# Edits to an antibody Fv directed at a DUF559 domain-containing protein

An arginine held by both a salt bridge and backbone hydrogen bonds marks the site where the starting Fv meets its target, a DUF559 domain-containing protein from Alphaproteobacteria. Structures and outcomes alike are computed, and no assay stands behind them.

Target, possibly one domain of the protein: MPPIQTIRRARKLRRIMTPPEVILWQHLRRSPMGLKFRRQHPIGPYVLDFYRPSAKTGIEIDGAVNDMGENPEHDLHRNAWLCEHGIAIIRIPAREVLRTPETAVAALVSTCQR

Starting Fv: VH: QVQLQESGPGLVKPSETLSLTCTVSGFSISSYDLHWVRQAPGKGLEWLGVIEDEDRTSYNTPFTSRLTISVDTSKNQFSLKLSSVTAADTAVYYCARSNSSDFDHWGQGTLVTVSS VL: EIVLTQSPDFQSVTPKEKVTITCRASQSGQVLLHWYQQKPDQSPKLLIKHVEYLESGIPSRFSGSGSGTDFTLTINSLEAEDAATYYCQQSLSSPWTFGQGTKLEIK

A model of the two together, with the target as the first chain:
């Protein structure tokens, strides 16, 4: 169960999505191939762009406009925490979402169904 | 072939309800967000509202008290009702679907005139 | 609400000329921005999605660019059939909004 502060941050972040996040969510919210996703999901001390609860799998968009990965130490702790808690991450290039969103979604769905 | 087509009365009296139906083909109506957009004669495009999954609707601010968008999936149709119309509601009305965030397919448009 | 302001409102242009239309958003940042062409008595037609991505079937003389609050539609080497009204539209924030339109006419 995520802490209440993480839930509050996720609610705030859902008001300010990047264009690739908005685009991807327009497809994911319709449960493609029956797969259920949540957006801006709080998990421990972190927030994932998208999350598939049934598979404990996060989905993150690489190269998003507000990529705050300028702190490598924080990224290492985040990845270690997620790995320790059994959370897998699928990464999708922002350019693919912007250029051909249907193709990007199809690839994500195919990965999720393996 | 994806197609949307508007239908309804072309003339509506002031204070009455404007009612339009959009019939779609070539796609499942439940799989896309469905919008109404209008254009007064000689003017620009104005977004009216959308109906999304689970019949969630969002309306442009001036229309929140007068506009109803609904869907009938068994008929592959969605509808617009705009109550208490005035001459300012005279426009060409378009139905459209959104692909991700853009309007990739539009109906041909139907002119509705509000006049005594 | 995000207001989109296009410039110019109207432009008379010569065939083969490069034409630039601008769209300015009232809020900075991440605007999902699209461009439409509307010829007289026709429905709007999607030209460019997500700022710069050309829709399938649209001639390569059309291009889009921009960031922040300023966005541009460019027509390289205008053709007579490009006489139309052009609209920008944002879908980042509800309500979705259109620019007021830019009408291009051939000299």
């Amino acid at each position: 169960m995520p802490p209440i502060q993480t839930i509050r941050r996720a609610r705030k972040l859902r008001r300010i999505m990047t264009p690739p996040e908005v685009i991807l969510w327009q497809h994911l919210r319709r449960s493609p191939m029956g797969l259920k996703f949540r957006r801006q999901h709080p998990i421990g001390p972190y927030v994932l762009d998208f999350y598939r609860p049934s598979a404990k799998t996060g989905i993150e968009i690489d190269g998003a406009v507000n990529d705050m990965g300028e702190n490598p130490e924080h990224d290492l702790h985040r990845n270690a925490w997620l790995c320790e808690h059994g959370i897998a991450i699928i990464r999708i290039p922002a350019r693919e979402v912007l250029r051909t969103p249907e193709t990007a979604v199809a690839a994500l769905v195919s990965t999720c169904q393996r | 072939q994806v197609q949307l087509q508007e239908s309804g009365p072309g003339l509506v009296k002031p204070s009455e309800t404007l009612s339009l139906t959009c019939t779609v083909s070539g796609f499942s109506i439940s799989s896309y967000d469905l919008h109404w957009v209008r254009q007064a004669p000689g003017k620009g495009l104005e977004w009216l509202g959308v109906i999304e999954d689970e019949d969630r609707t969002s309306y442009n601010t001036p229309f929140t008290s007068r506009l109803t968008i609904s869907v009938d999936t068994s008929k592959n149709q969605f509808s617009l009702k705009l109550s208490s119309v005035t001459a300012a509601d005279t426009a060409v009305y378009y139905c459209a679907r959104s692909n991700s965030s853009d309007f990739d397919h539009w109906g041909q448009g139907t002119l509705v005139t509000v006049s005594s | 609400e995000i207001v989109l302001t296009q410039s110019p409102d109207f432009q008379s242009v010569t065939p083969k000329e490069k034409v630039t239309i601008t769209c300015r958003a009232s809020q900075s940042g991440q605007v999902l921005l699209h461009w439409y062409q509307q010829k007289p008595d026709q429905s709007p037609k999607l030209l460019i999605k997500h700022v710069e991505y050309l829709e399938s079937g649209i001639p390569s003389r059309f291009s889009g660019s921009g960031s922040g609050t300023d966005f541009t539609l460019t027509i390289n080497s205008l053709e007579a059939e490009d006489a139309a009204t052009y609209y920008c539209q944002q879908s980042l924030s509800s309500p979705w909004t259109f620019g007021q339109g830019t009408k291009l006419e051939i000299k």

H: and L: denote the binder's heavy and light chains, and target residues have no prefix. Numbering is sequential along each chain.

That arginine is R30. It pairs with H:D33 and takes backbone hydrogen bonds from H:S30, H:S31 and H:Y32, while neighbouring R29 pairs with H:D33 and H:D53. CDR-H3 reaches I23 and E102, and the light chain covers P19, V22, I23, L98 and R99. Each mutant is made from and compared with the current lead, initially the starting Fv.

(1) L:Q30H and L:L32K alter CDR-L1, where the glutamine rests on P19 and the leucine on P19, V22 and I23. Their predicted effect is to weaken binding, and neither is kept. The mutant cannot be placed reliably on the target. A lysine charge against a nonpolar patch is a plausible cost, but the edits are not tested separately.

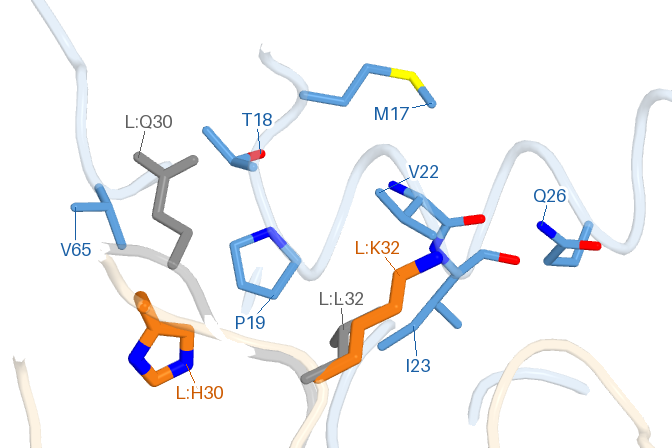
L:Q30H and L:L32K laid onto the earlier pose near P19, V22 and I23, with old side chains gray, new ones orange and target residues blue. Dashes in these pictures mark polar contacts in a single prediction; some don't hold up in repeat predictions, and the text doesn't count them.

(2) H:R56I replaces a CDR-H2 arginine lying close to the like charge of R29. Of the two designs, the better predicted binder is the current lead, which stays. The mutant's placement is uncertain, and the contacts do not explain why removing an apparent repulsion should hurt.

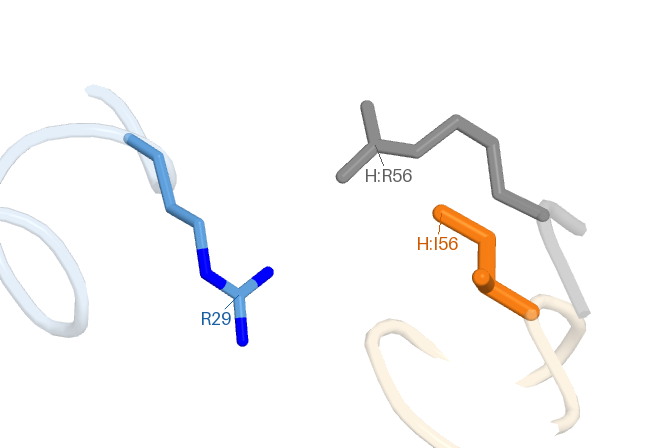
H:R56I beside target R29.

(3) L:L92F puts an aromatic ring in place of a CDR-L3 leucine that has no stable target contact. Computed binding holds about steady, and the edit is not adopted. The phenylalanine finds no lasting partner either, which probably accounts for the result.

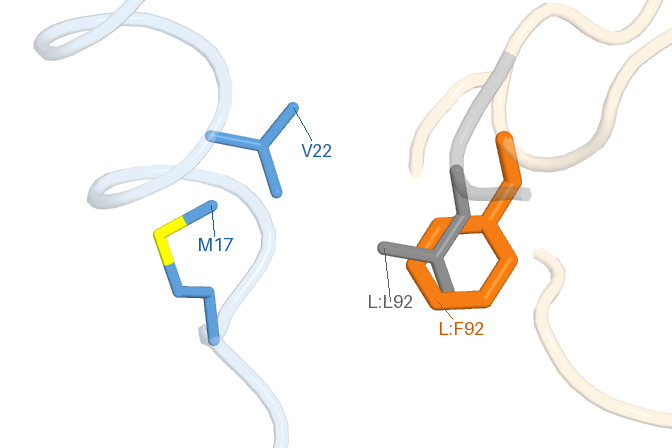
L:L92F with target M17 and V22.

(4) L:L32F enlarges the CDR-L1 leucine lying against P19, V22 and I23. What this does to modelled binding is weaken it, so leucine remains. No dependable bound arrangement emerges. Since phenylalanine is also nonpolar, the patch may select for size and shape as well as hydrophobicity.

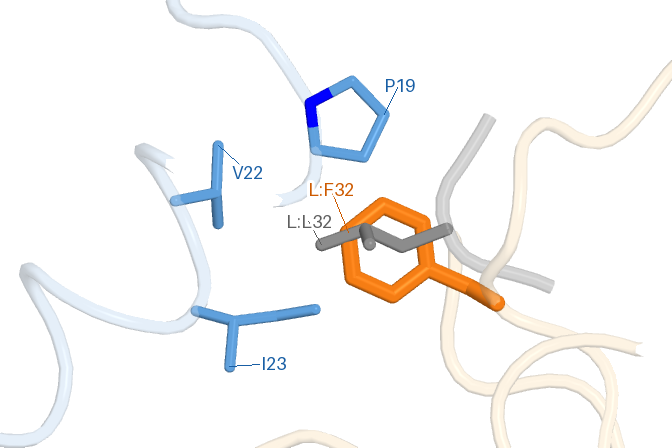
L:L32F with target P19, V22 and I23.

(5) H:S101Y replaces a CDR-H3 serine that only grazes I23. Of the mutant and the current lead, the mutant is predicted to bind better, and it becomes the lead. The tyrosine lies against V22, I23 and Q26 and hydrogen-bonds to Q26. Nearby, H:N99 gains contact with H27, and H:S100 with P101. The ring probably fills space along the helix that serine leaves empty, helping to seat the loop.

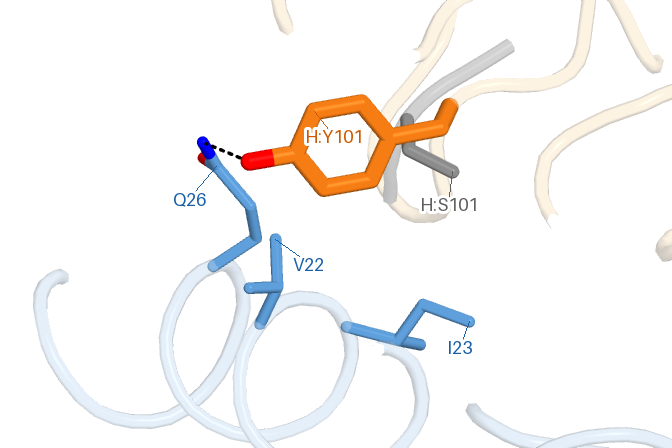
H:S101Y with target V22, I23 and Q26.

(6) H:N99D changes a CDR-H3 asparagine that rests on H27, makes a backbone hydrogen bond to it, and hydrogen-bonds to E102. Predicted binding deteriorates sharply, and the edit is dropped. The mutant has no well-defined position on the target. Aspartate keeps the shape of asparagine but exchanges a hydrogen-bond donor for a negative charge, which E102 likely repels.

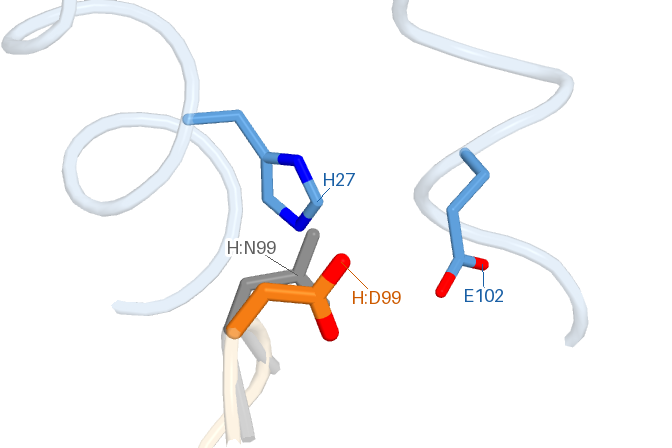
H:N99D with target H27 and E102.

(7) H:Y32L replaces a CDR-H1 tyrosine that, in the current lead, only brushes R30 and E102. The expected effect is to leave binding much as it is, and tyrosine is retained. The leucine makes a backbone hydrogen bond to R30, while H:N99 shifts its packing from H27 to E102. A backbone bond needs no aromatic ring, which may explain the tolerance.

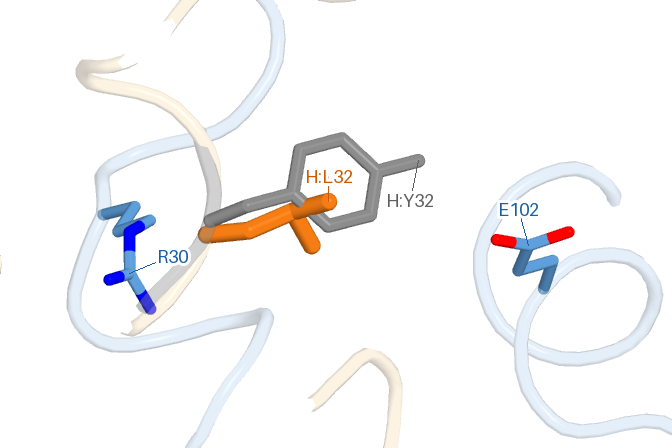
H:Y32L with target R30 and E102.

(8) H:Y101W and L:Y53L replace the CDR-H3 tyrosine on V22, I23 and Q26 and the CDR-L2 tyrosine on L98 and R99. Between this mutant and the current lead, the lead is by far the better predicted binder and stays. No new contacts can be assigned with confidence. Tryptophan may be too bulky for its site, and leucine may lack a useful flat face, but either edit could be responsible.

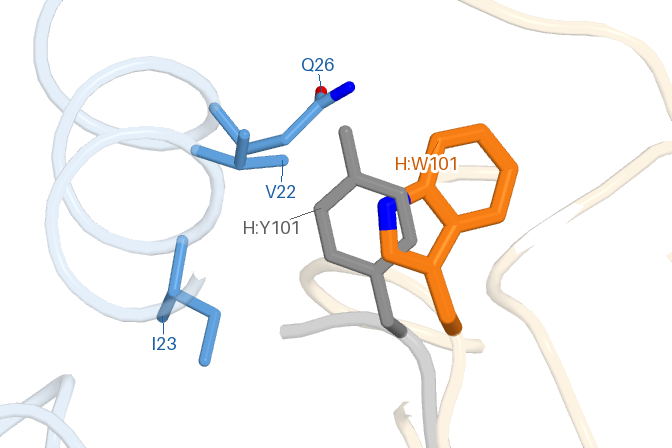
H:Y101W laid onto the earlier pose, with target V22, I23 and Q26.

(9) L:Y53D puts an acid in place of the CDR-L2 ring covering L98 and R99. Modelled binding falls steeply, and the edit is discarded. The bound geometry is uncertain. Although aspartate could in principle pair with R99, this position seems to need a broad surface against L98 and the arginine's aliphatic stem.

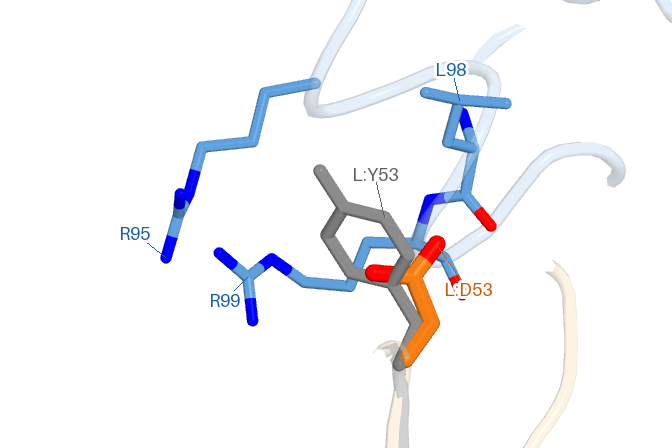
L:Y53D laid onto the earlier pose, with target R95, L98 and R99.

(10) H:N99S shortens the CDR-H3 asparagine that engages H27 and E102. The edit leaves predicted binding essentially as it is and is not carried forward. Serine preserves the backbone hydrogen bond to H27 and the hydrogen bond to E102, though it no longer packs against H27, and L:V31 loses contact with P19. Taken with the aspartate mutant, this suggests that neutral hydrogen bonding matters more here than exact shape.

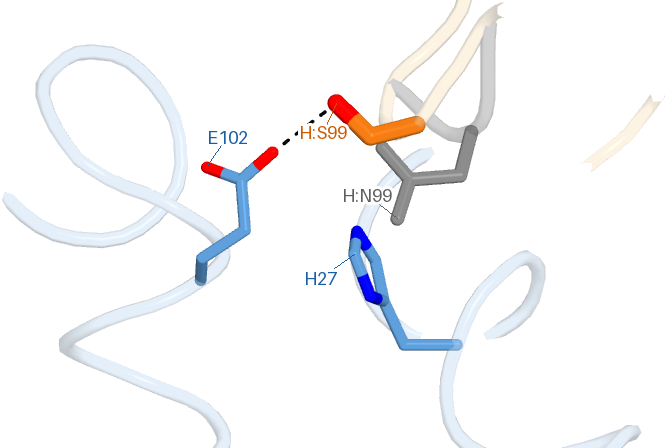
H:N99S with target H27 and E102.

(11) H:S100T and H:Y101G alter adjacent CDR-H3 residues. The serine hydrogen-bonds to H27 and touches P101, and the tyrosine covers V22, I23 and Q26. The better computed binder, by a wide margin, is the current lead, which is retained. The mutant settles into no reliable orientation. Glycine removes the ring and may loosen the loop, although a cost from threonine's added methyl cannot be excluded.

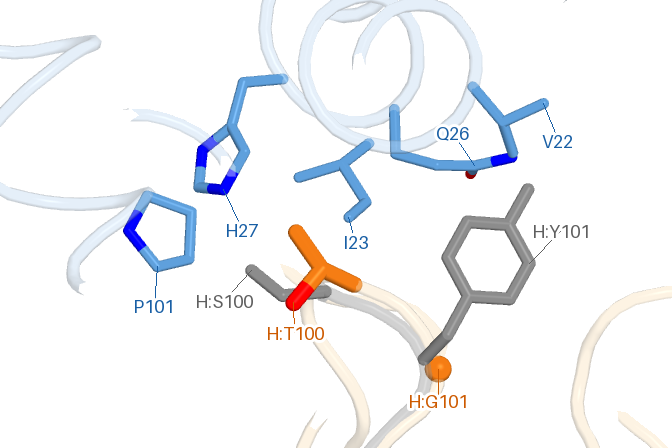
H:S100T and H:Y101G with target V22, I23, Q26, H27 and P101.

(12) L:Y53F removes the hydroxyl from the CDR-L2 ring on L98 and R99, and L:L92Y replaces the CDR-L3 leucine that lacks a steady partner. Predicted binding improves, and the mutant becomes the current lead. L:F53 keeps L98 and R99 and adds R95, while L:Y92 lies against P19 and hydrogen-bonds to the M17 backbone. L:E52 gains a salt bridge to R95, and H:Y101 loses its hydrogen bond to Q26. The hydroxyl of L:Y92 may supply an anchor that phenylalanine lacked in mutant 3, but neither edit can be credited alone.

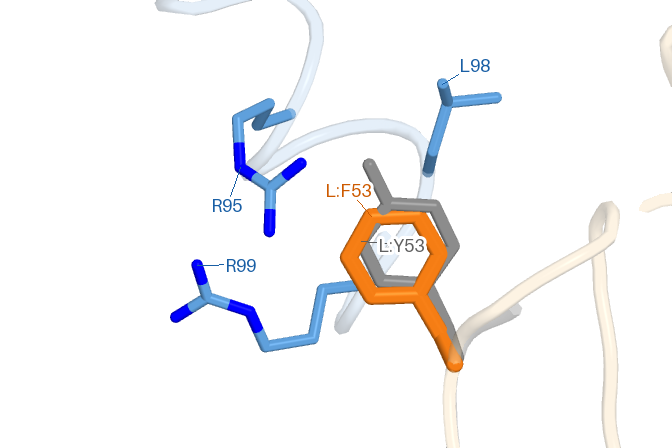
L:Y53F with target R95, L98 and R99.

(13) H:S98D introduces an acid at a CDR-H3 serine with no persistent target contact. Its predicted effect is to strengthen binding greatly, and this mutant takes over as the current lead. The aspartate hydrogen-bonds to Q26, and H:D104 no longer sits close to the like charge of E102. The carboxylate probably reaches a donor that serine cannot, and reduced repulsion may add to the gain.

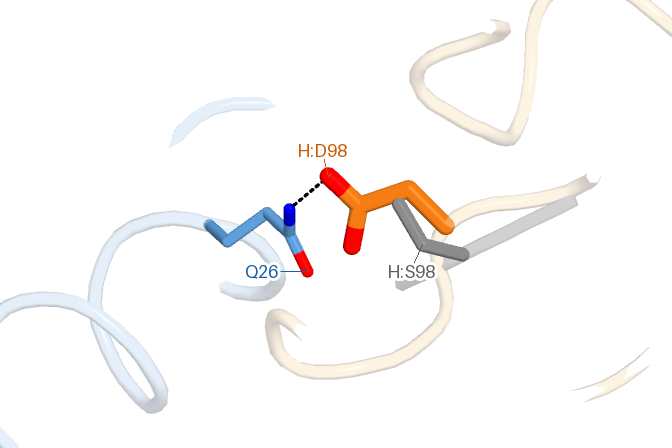
H:S98D with target Q26.

(14) L:V51A trims a CDR-L2 valine that makes no steady contact with the target. Neither the mutant nor the current lead is clearly the better predicted binder, so valine stays. Alanine is likewise unengaged, although L:Y92 gains contact with T18. The position appears to contribute little directly.

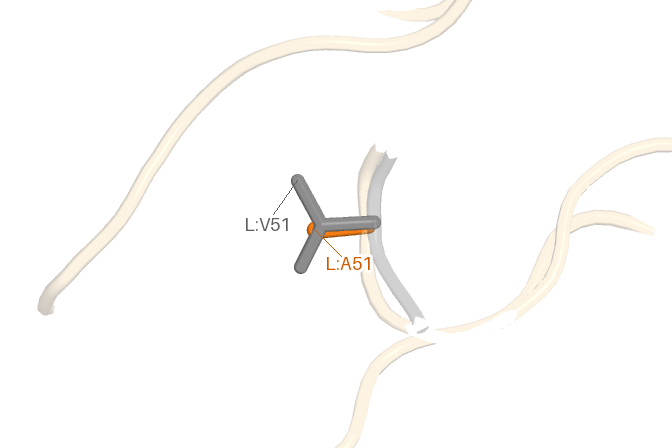
L:V51A, with no target residue near enough to be drawn.

(15) H:R56K exchanges the CDR-H2 arginine near R29 for another basic residue. Computed binding stays about level, and the lead is unchanged. Lysine has no stable target contact. H:D53 gains a salt bridge to R29 and packing against R30, while H:S31 and H:E52 lose backbone hydrogen bonds to R30, changes that may offset each other. Given the isoleucine result, a long, charged side chain may suit this loop.

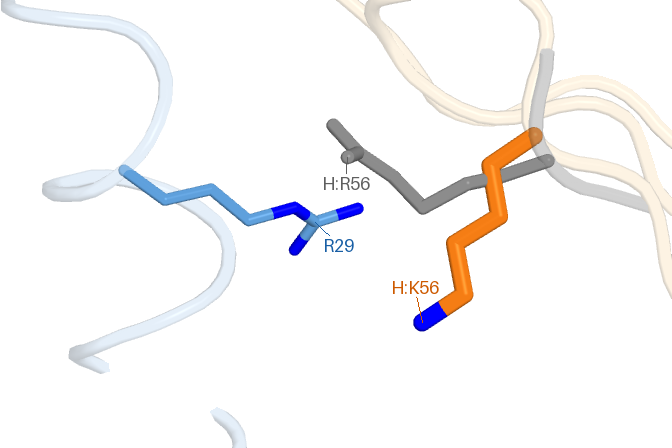
H:R56K beside target R29.

The best design overall is mutant 13, which carries H:S98D, H:S101Y, L:Y53F and L:L92Y. Its interface is modelled with confidence, and it is predicted to bind far better than the starting Fv.

Final Fv: VH: QVQLQESGPGLVKPSETLSLTCTVSGFSISSYDLHWVRQAPGKGLEWLGVIEDEDRTSYNTPFTSRLTISVDTSKNQFSLKLSSVTAADTAVYYCARDNSYDFDHWGQGTLVTVSS VL: EIVLTQSPDFQSVTPKEKVTITCRASQSGQVLLHWYQQKPDQSPKLLIKHVEFLESGIPSRFSGSGSGTDFTLTINSLEAEDAATYYCQQSYSSPWTFGQGTKLEIK

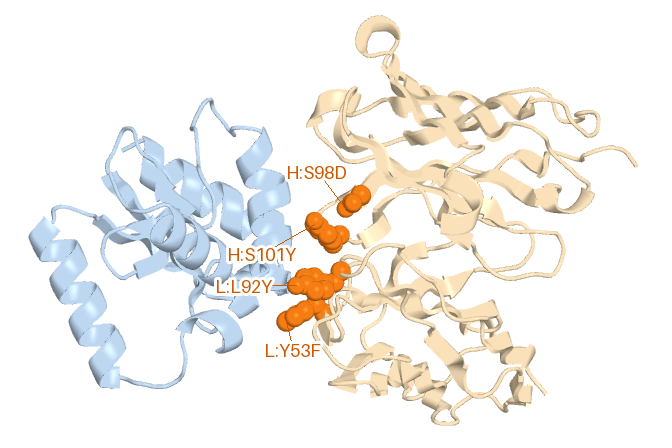
The final complex, with the target pale blue, the binder pale orange and side chains that differ from the start as orange spheres.

The predictions favor close-fitting cover for the target's nonpolar surfaces: leucine at L:32 and tyrosine at H:101 over P19, V22 and I23, and an aromatic ring at L:53 against L98 and R99. Phenylalanine there is favored in combination with tyrosine at L:92, which reaches the M17 backbone. Among polar positions, they favor aspartate at H:98 facing Q26 and a neutral donor, asparagine or serine, at H:99 facing E102. H:D33 pairs with R29 and R30 in both the starting and final designs, though it is never varied.

The predictions disfavor aspartate at H:99 or L:53, phenylalanine at L:32 and isoleucine at H:56. Lysine at L:32 and glycine or tryptophan at H:101 are also suspect, on the evidence of paired edits only. Charge appears to need exact placement, since aspartate brings a large predicted gain facing Q26 and a large predicted loss one position along, facing E102.